Client: The site on the ribosomal silencing factor RsfS, from Pseudomonadota, mixes exposed hydrophobic side chains with acidic ones. How does a minibinder cover the greasy parts without burying charges that have no partner?

The target sequence is: MNANELKTLVEHSLAELKAVDVETIDLAGKTDIADYMIVASGTSDRHLHALADKVHDDSKAAGHPPLGMEGEDSRDWVLVDLGDIIVHLMRPETRELYALEKLWSLPPTRS

The starting binder, 85 residues long, is: GPLTLEERAELLMEYFEKLQEIFKNTEDDKELKEKAKEAVKEFAKKMGIPASIKEFFFNDKNVQIGVRGLLMLFYWMYLSVKRSQ

The two are predicted to dock like this:
Amino acid sequence: MNANELKTLVEHSLAELKAVDVETIDLAGKTDIADYMIVASGTSDRHLHALADKVHDDSKAAGHPPLGMEGEDSRDWVLVDLGDIIVHLMRPETRELYALEKLWSLPPTRS
Amino acid sequence: GPLTLEERAELLMEYFEKLQEIFKNTEDDKELKEKAKEAVKEFAKKMGIPASIKEFFFNDKNVQIGVRGLLMLFYWMYLSVKRSQ
Repeated sequence: MNANELKTLVEHSLAELKAVDVETIDLAGKTDIADYMIVASGTSDRHLHALADKVHDDSKAAGHPPLGMEGEDSRDWVLVDLGDIIVHLMRPETRELYALEKLWSLPPTRS
Repeated sequence: GPLTLEERAELLMEYFEKLQEIFKNTEDDKELKEKAKEAVKEFAKKMGIPASIKEFFFNDKNVQIGVRGLLMLFYWMYLSVKRSQ
């Protein structure tokens, strides 16, 4: 399974379990660390982990076993590393914290 | 004053590149973890934000996976800044 086929599989896995705000980013010409990055949100701790398990299990069943997961005990962020694709699964509030507007809203460090 | 959008994007790209260099040139997981943590602290100081990157990126069991995820987070944040321009 090539990286584009794996990307499509992951997108389908996330859609099947109703992931929120799925964003797929093509890394060609930007880095050689991975081919794609996928960012998506779950609406609860349980939903987040169900999404991570679905991505992990479907990739494995398709003959592309994941390199691993990080944040399996986390309430707000799970990372699934598929080698060619890196998947970030975050609660919406965690995702918003790292969005540009939240970075701009932090108190100034003046004085 | 606060960093401009362009200054934030430049800093994010700088540290994306720095983390890639650390990842590619550091074979020992403990050393990789320490260098990545230090780079994040430097980034946070220059951005004027708390060092709020979660510790799970630095889990001793999966250091390689954590740092790869951290790299992708930096690039995603960079894209978020570019979209607002």

Consultant: Comparing binder mutants gives some clues. Every structure and outcome here is a computed prediction, with no laboratory measurement behind it.

Client: What happens with K24Y, K54E and N62Y?

Consultant: This mutant ranks worse than the start, which remains the working design. In the binder's first helix, Y24 still touches target I33 but loses the salt bridge to target D32. In the binder's loop, E54 gives up target D76 and W77, while Y62 finds no stable partner. Removing two positive charges and adding a negative one probably suits this acidic surface poorly.

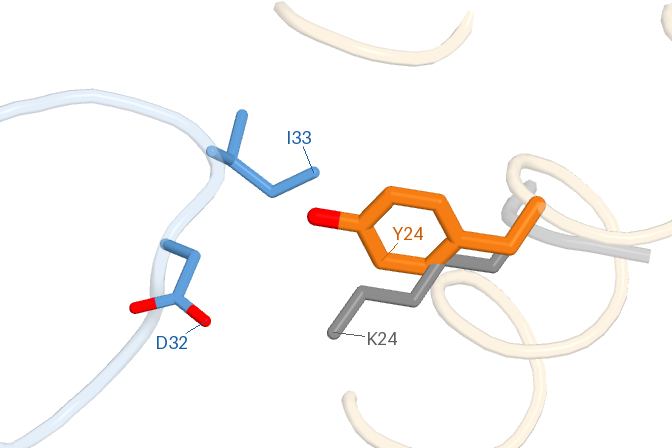
K24Y beside target D32 and I33, with the old side chain gray, the new one orange and target residues blue. Throughout, dashed lines are the polar contacts of just the one model drawn; a bond that most other predictions lack is treated as absent in the text.

Client: And P50I with L71I?

Consultant: The pair ranks far better, and both mutations enter the working design. Loop residue I50 reaches target P108, where proline had no lasting contact. In the third helix, I71 lies against target I33 as leucine did, and binder Q20 now joins it. Added hydrophobic contact may explain the gain, but neither mutation can take the credit alone.

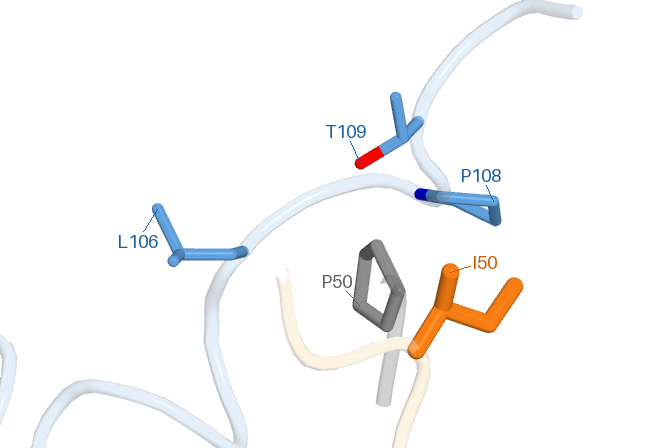
P50I with target L106, P108 and T109.

Client: How about I49L and N62Y, both in the loop?

Consultant: Together they are predicted to be strongly deleterious. L49 settles against target L103, but Y62 loses the hydrogen bond that asparagine makes to target E70 in the working design. Binder S52 also lets go of target Y98, and binder K54 of target D76 and W77. The loop seems to rearrange, and a new salt bridge from binder K61 to target D76 apparently cannot compensate.

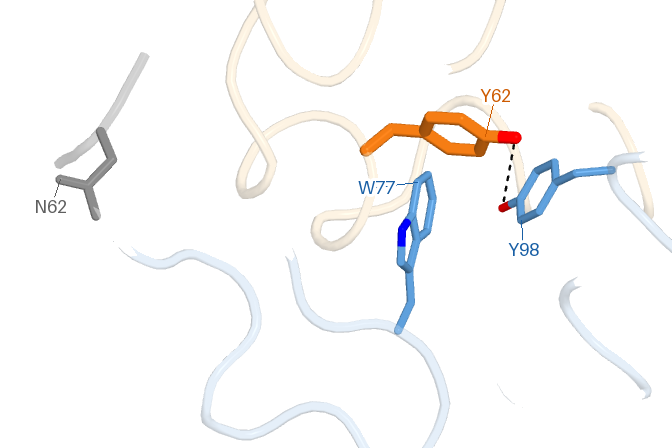
N62Y with target W77 and Y98, the old binder laid onto the new pose.

Client: What do M47L, I65V and M72R do?

Consultant: They underperform badly in silico, leaving no reliable placement of the binder. In the working design, M72 sits among target L27, I33, M37 and I86, an oily patch where arginine's charge is probably costly. I65V also shortens a side chain touching target L67, G68 and D81, whereas binder M47, in the second helix, has no regular target contact.

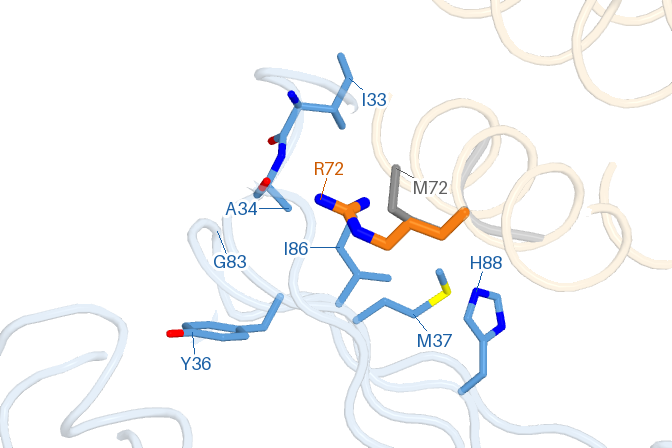
M72R overlaid on the earlier pose, near target I33, M37, I86 and H88.

Client: Does R8I with Q20Y change things?

Consultant: It ranks far worse, and the binding pose becomes uncertain. Binder R8 normally rests on target W104, while binder Q20 hydrogen-bonds to target T31 and touches target I33. A bulky tyrosine may be unable to reproduce glutamine's bond, although this pair alone cannot separate the two effects.

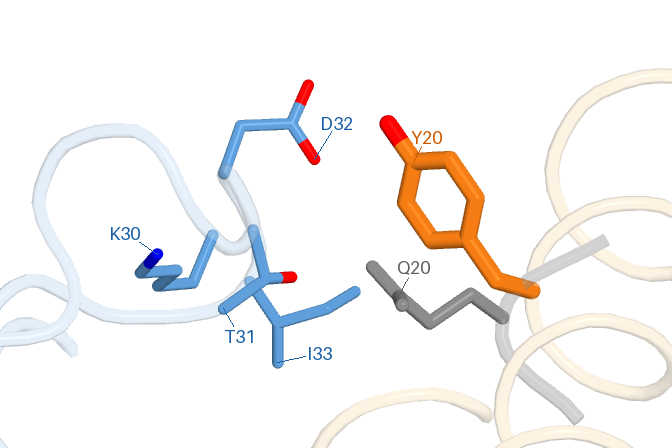
Q20Y overlaid on the earlier pose, beside target K30, T31, D32 and I33.

Client: What about I49V, M72Y and V81F?

Consultant: This mutant is predicted to bind much more weakly. Y72 keeps methionine's partners, adds target T31 and hydrogen-bonds to the backbone of target A34. F81 trades target L100 for W104, and V49 makes no steady contact. Meanwhile binder F23, F56 and F57 lose target I33, L79 and H88, respectively. The larger rings may gain local contacts at the expense of the overall fit.

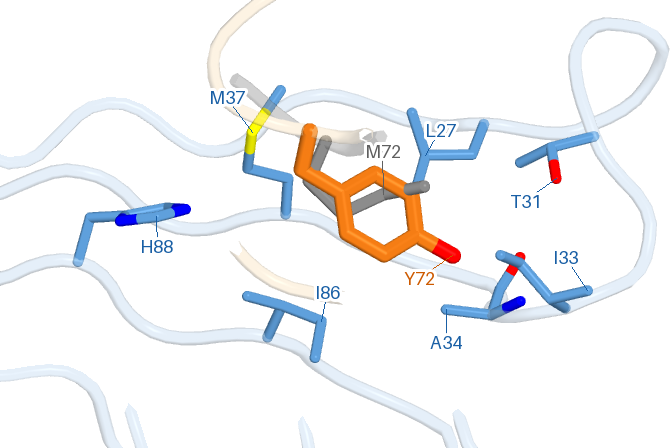
M72Y among target L27, T31, I33, A34, M37 and I86.

Client: And L12F with F16Q, in the first helix?

Consultant: That combination is predicted to be very harmful, and no dependable pose emerges. F16Q removes a ring that lies on target T31. Binder L12 has no stable target contact, so enlarging it might disturb the binder's own packing. Either could be responsible.

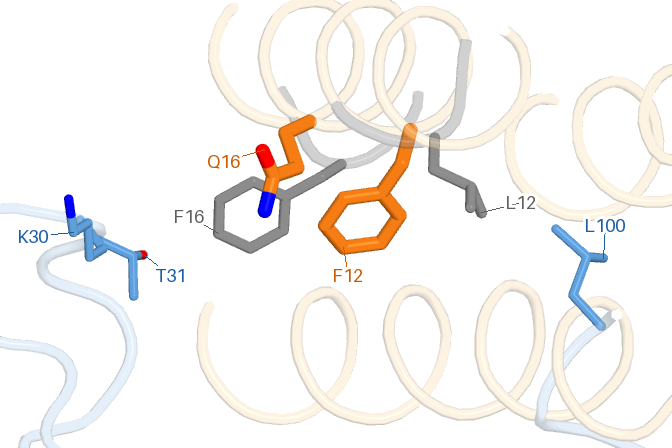
F16Q and L12F overlaid on the earlier pose, with target K30, T31 and L100.

Client: How do R8P, F23D and S52D fare?

Consultant: They rank far worse, with no trustworthy arrangement of the complex. Proline can break the helix where R8 meets target W104, and D23 puts a charge where phenylalanine covers target I33. D52 adds another acid where the binder's loop makes a backbone hydrogen bond with target Y98. All are plausible causes.

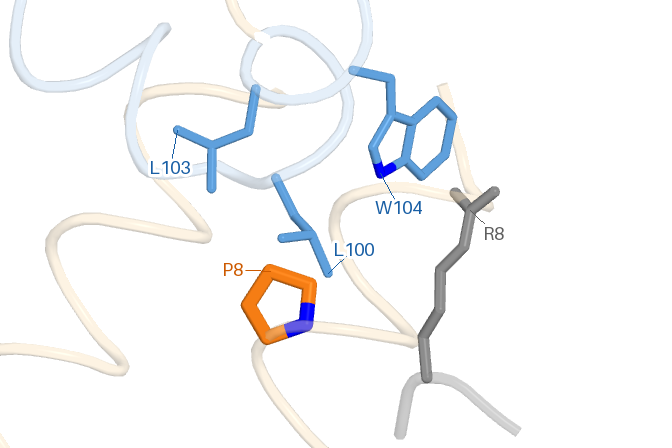
R8P overlaid on the earlier pose, near target L100, L103 and W104.

Client: What is the prediction for S52L and Y75E?

Consultant: Much weaker binding is predicted. Binder Y75 spreads across target I25, L27, K30 and M37, but glutamate keeps only the latter two, suggesting lost hydrophobic cover. L52 touches target Y98 without the former backbone hydrogen bond, and binder F57 parts from target H88, so the damage may be shared.

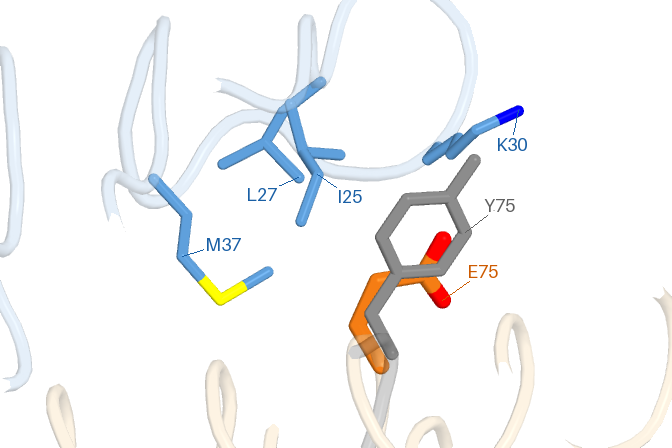
Y75E against target I25, L27, K30 and M37.

Client: And I50V, F56V and Y75K?

Consultant: This set underperforms severely in silico, and its position on the target is unresolved. The valines shrink two loop residues: I50, which touches target P108, and F56, which spans target E70, G71, W77 and L79. K75 removes an aromatic ring. Both mutants lacking Y75 fare badly, hinting that it matters, though neither isolates it.

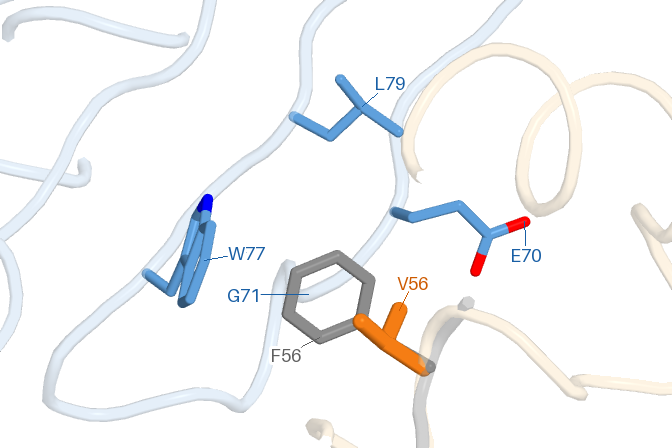
F56V overlaid on the earlier pose, with target E70, G71, W77 and L79.

Client: What comes of D60V, M72T and S80N?

Consultant: They rank better, and the working design takes on all three. V60 removes a negative charge and now rests against target E70, plausibly relieving repulsion. T72 gives up target L27 and I33, keeps M37 and I86, and adds a hydrogen bond to target H88. This small, uncharged residue may fit where arginine and tyrosine struggle. N80 touches target A99 as serine did. How the gain divides among them is unknown.

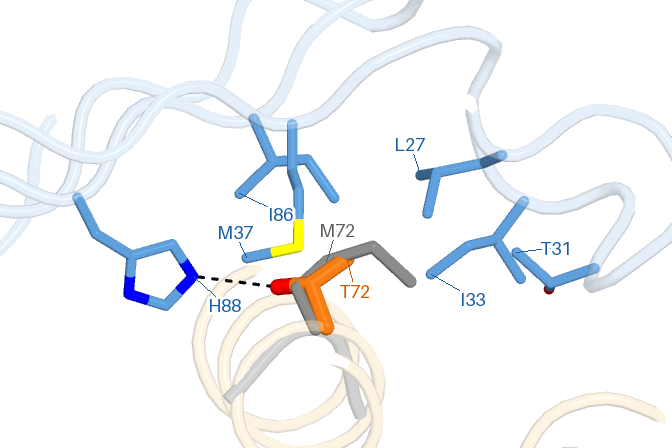
M72T with target L27, I33, M37, I86 and H88.

Client: How about L5G and F56M?

Consultant: The pair is predicted to be neutral, so neither is kept. G5 loses target W104, and M56 holds only target W77 out of phenylalanine's partners. The lost contacts seem dispensable here, perhaps because methionine still supplies a long hydrophobic side chain against that tryptophan.

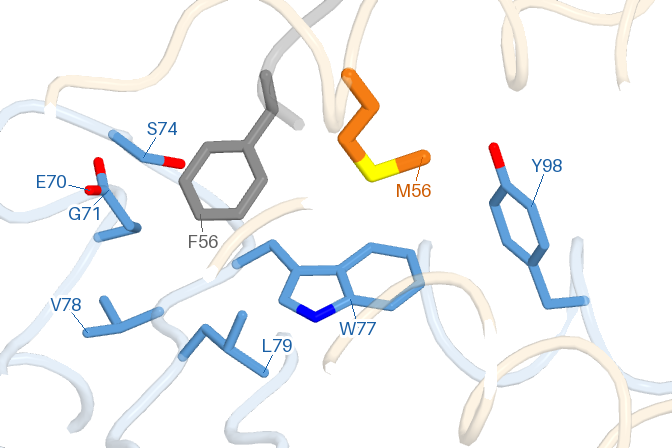
F56M near target E70, G71, W77 and L79.

Client: What about R8I together with I65R?

Consultant: It ranks about the same, leaving the working design unchanged. I8 still meets target W104, which points toward Q20Y as the earlier problem, albeit in a different background. R65 forms salt bridges with target E70 and D81 and a hydrogen bond to the backbone of target L67. These bring no net gain, possibly because stripping water from the charges offsets their pairing.

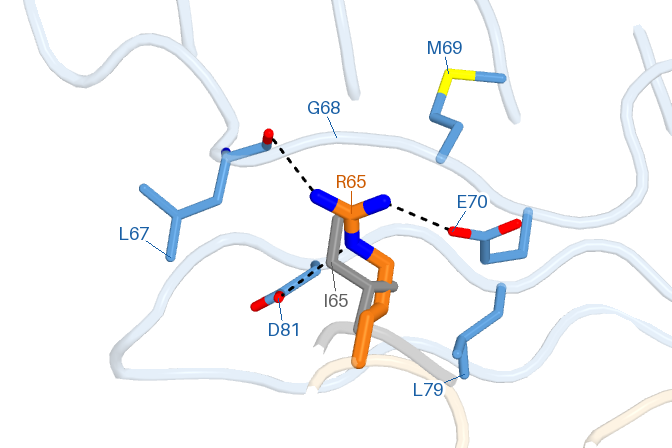
I65R among target L67, G68, E70, L79 and D81.

Client: And L12I, F16H and K54M?

Consultant: These are predicted to be harmless, but are not carried forward. I12 stays off the target, and H16 only grazes target K30 and T31. M54 loses target W77 and the salt bridge to D76, and merely brushes target Y98. New backbone hydrogen bonds linking binder I53 and N80 to that tyrosine may compensate. The K54 salt bridge therefore looks nonessential here.

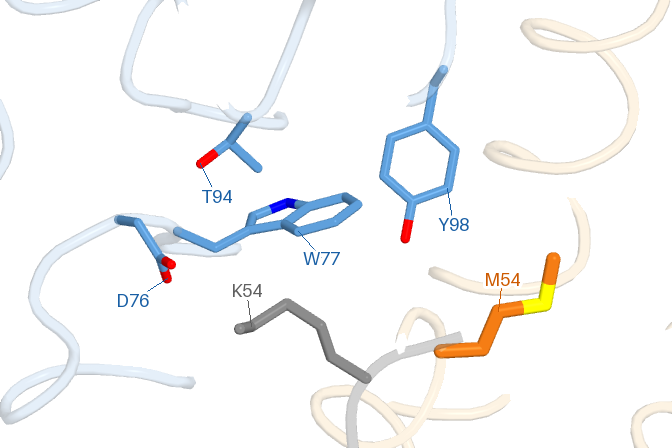
K54M with target D76, W77, T94 and Y98.

Client: What does R8I do alongside V60A?

Consultant: The ranking hardly moves, and the working design stays put. I8 keeps target W104, and A60 keeps target E70. If position 60 contributes to the earlier gain, losing aspartate may matter more than acquiring valine.

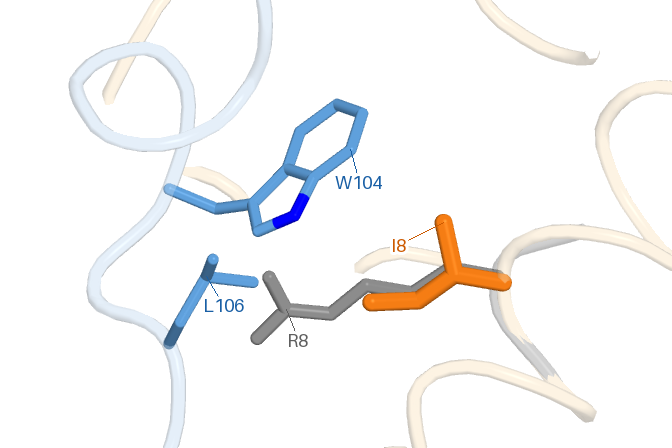
R8I beside target W104 and L106.

Client: How do V60K and R68S compare?

Consultant: This mutant is predicted to bind more weakly. K60 still touches target E70, but neighbouring binder K61 loses its bonds to target E70 and E72. Binder R68 pairs with target D81 and hydrogen-bonds to the backbone of target I33 and G83, whereas serine scarcely reaches target I33 and I86. Losing that network is a likely cost, though K60 may contribute.

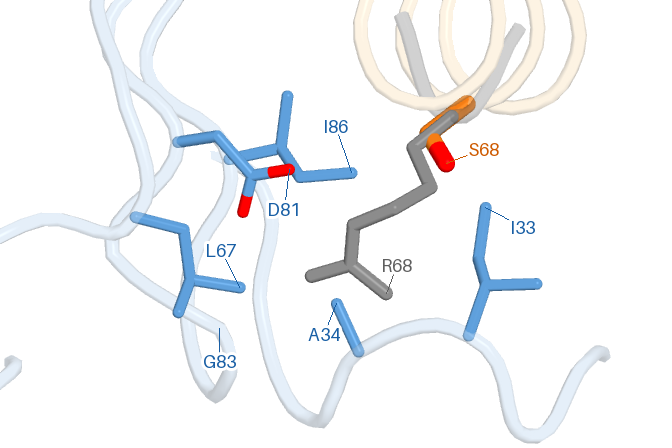
R68S with target I33, D81, G83 and I86.

Client: And V60K with I71Y?

Consultant: It ranks far worse, and the binder has no convincing pose. In the working design, V60 touches target E70 and I71 touches target I33, where tyrosine may be too large. Since the previous mutant retains a pose with K60, suspicion falls mainly on Y71.

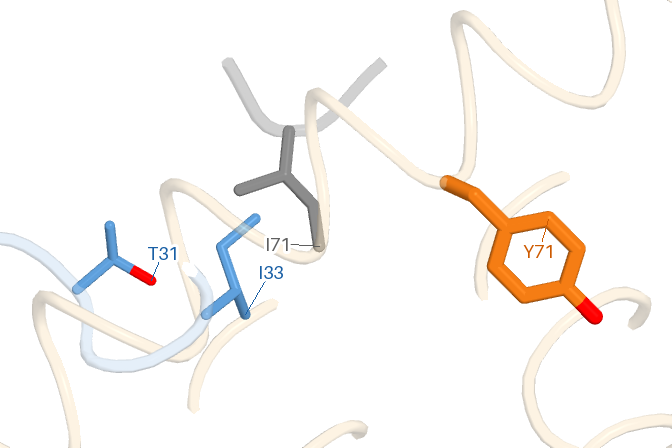
I71Y overlaid on the earlier pose, beside target T31 and I33.

Client: Which design ranks highest overall?

Consultant: The one carrying P50I, D60V, L71I, M72T and S80N. It ranks far better than the start, and its interface is predicted with confidence.

Its sequence is: GPLTLEERAELLMEYFEKLQEIFKNTEDDKELKEKAKEAVKEFAKKMGIIASIKEFFFNVKNVQIGVRGLITLFYWMYLNVKRSQ

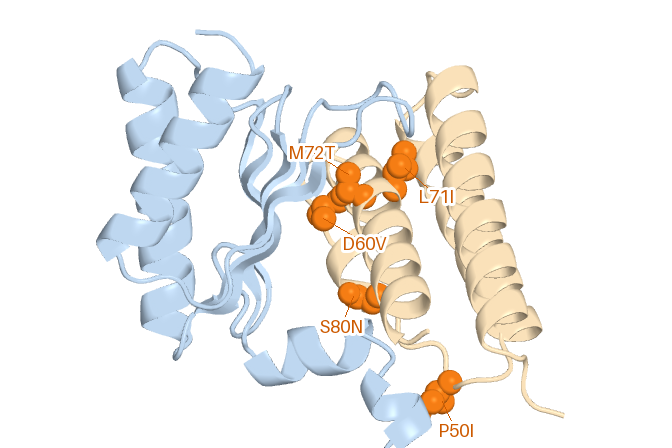
The final complex, with the target pale blue, the binder pale orange and side chains that differ from the start as orange spheres.

Client: So what does this target want from a binder?

Consultant: The predictions favor hydrophobic cover with well-placed polar partners. Binder F23 and I71 cover target I33, binder Y75 covers target I25 and L27, and large nonpolar residues at binder 56 and 57 meet target W77. Binder W76 lies across target M37, V39 and Y98, though no mutant tests it or F57. Among polar contacts, the favored design has arginine at 68 for target D81, threonine at 72 for target H88 and glutamine at 20 for target T31. A small, uncharged residue at binder 60 suits target E70.

Binder positions 5, 8, 54 and 65 tolerate some substitutions. The predictions disfavor bulky rings at 20, 71 and 72, charges at 23, 72 and 75, shortening R68, and proline in the first helix, although each warning comes from combined mutations. They also suggest judging the whole interface, because extra contacts at one residue can accompany a poorer fit elsewhere.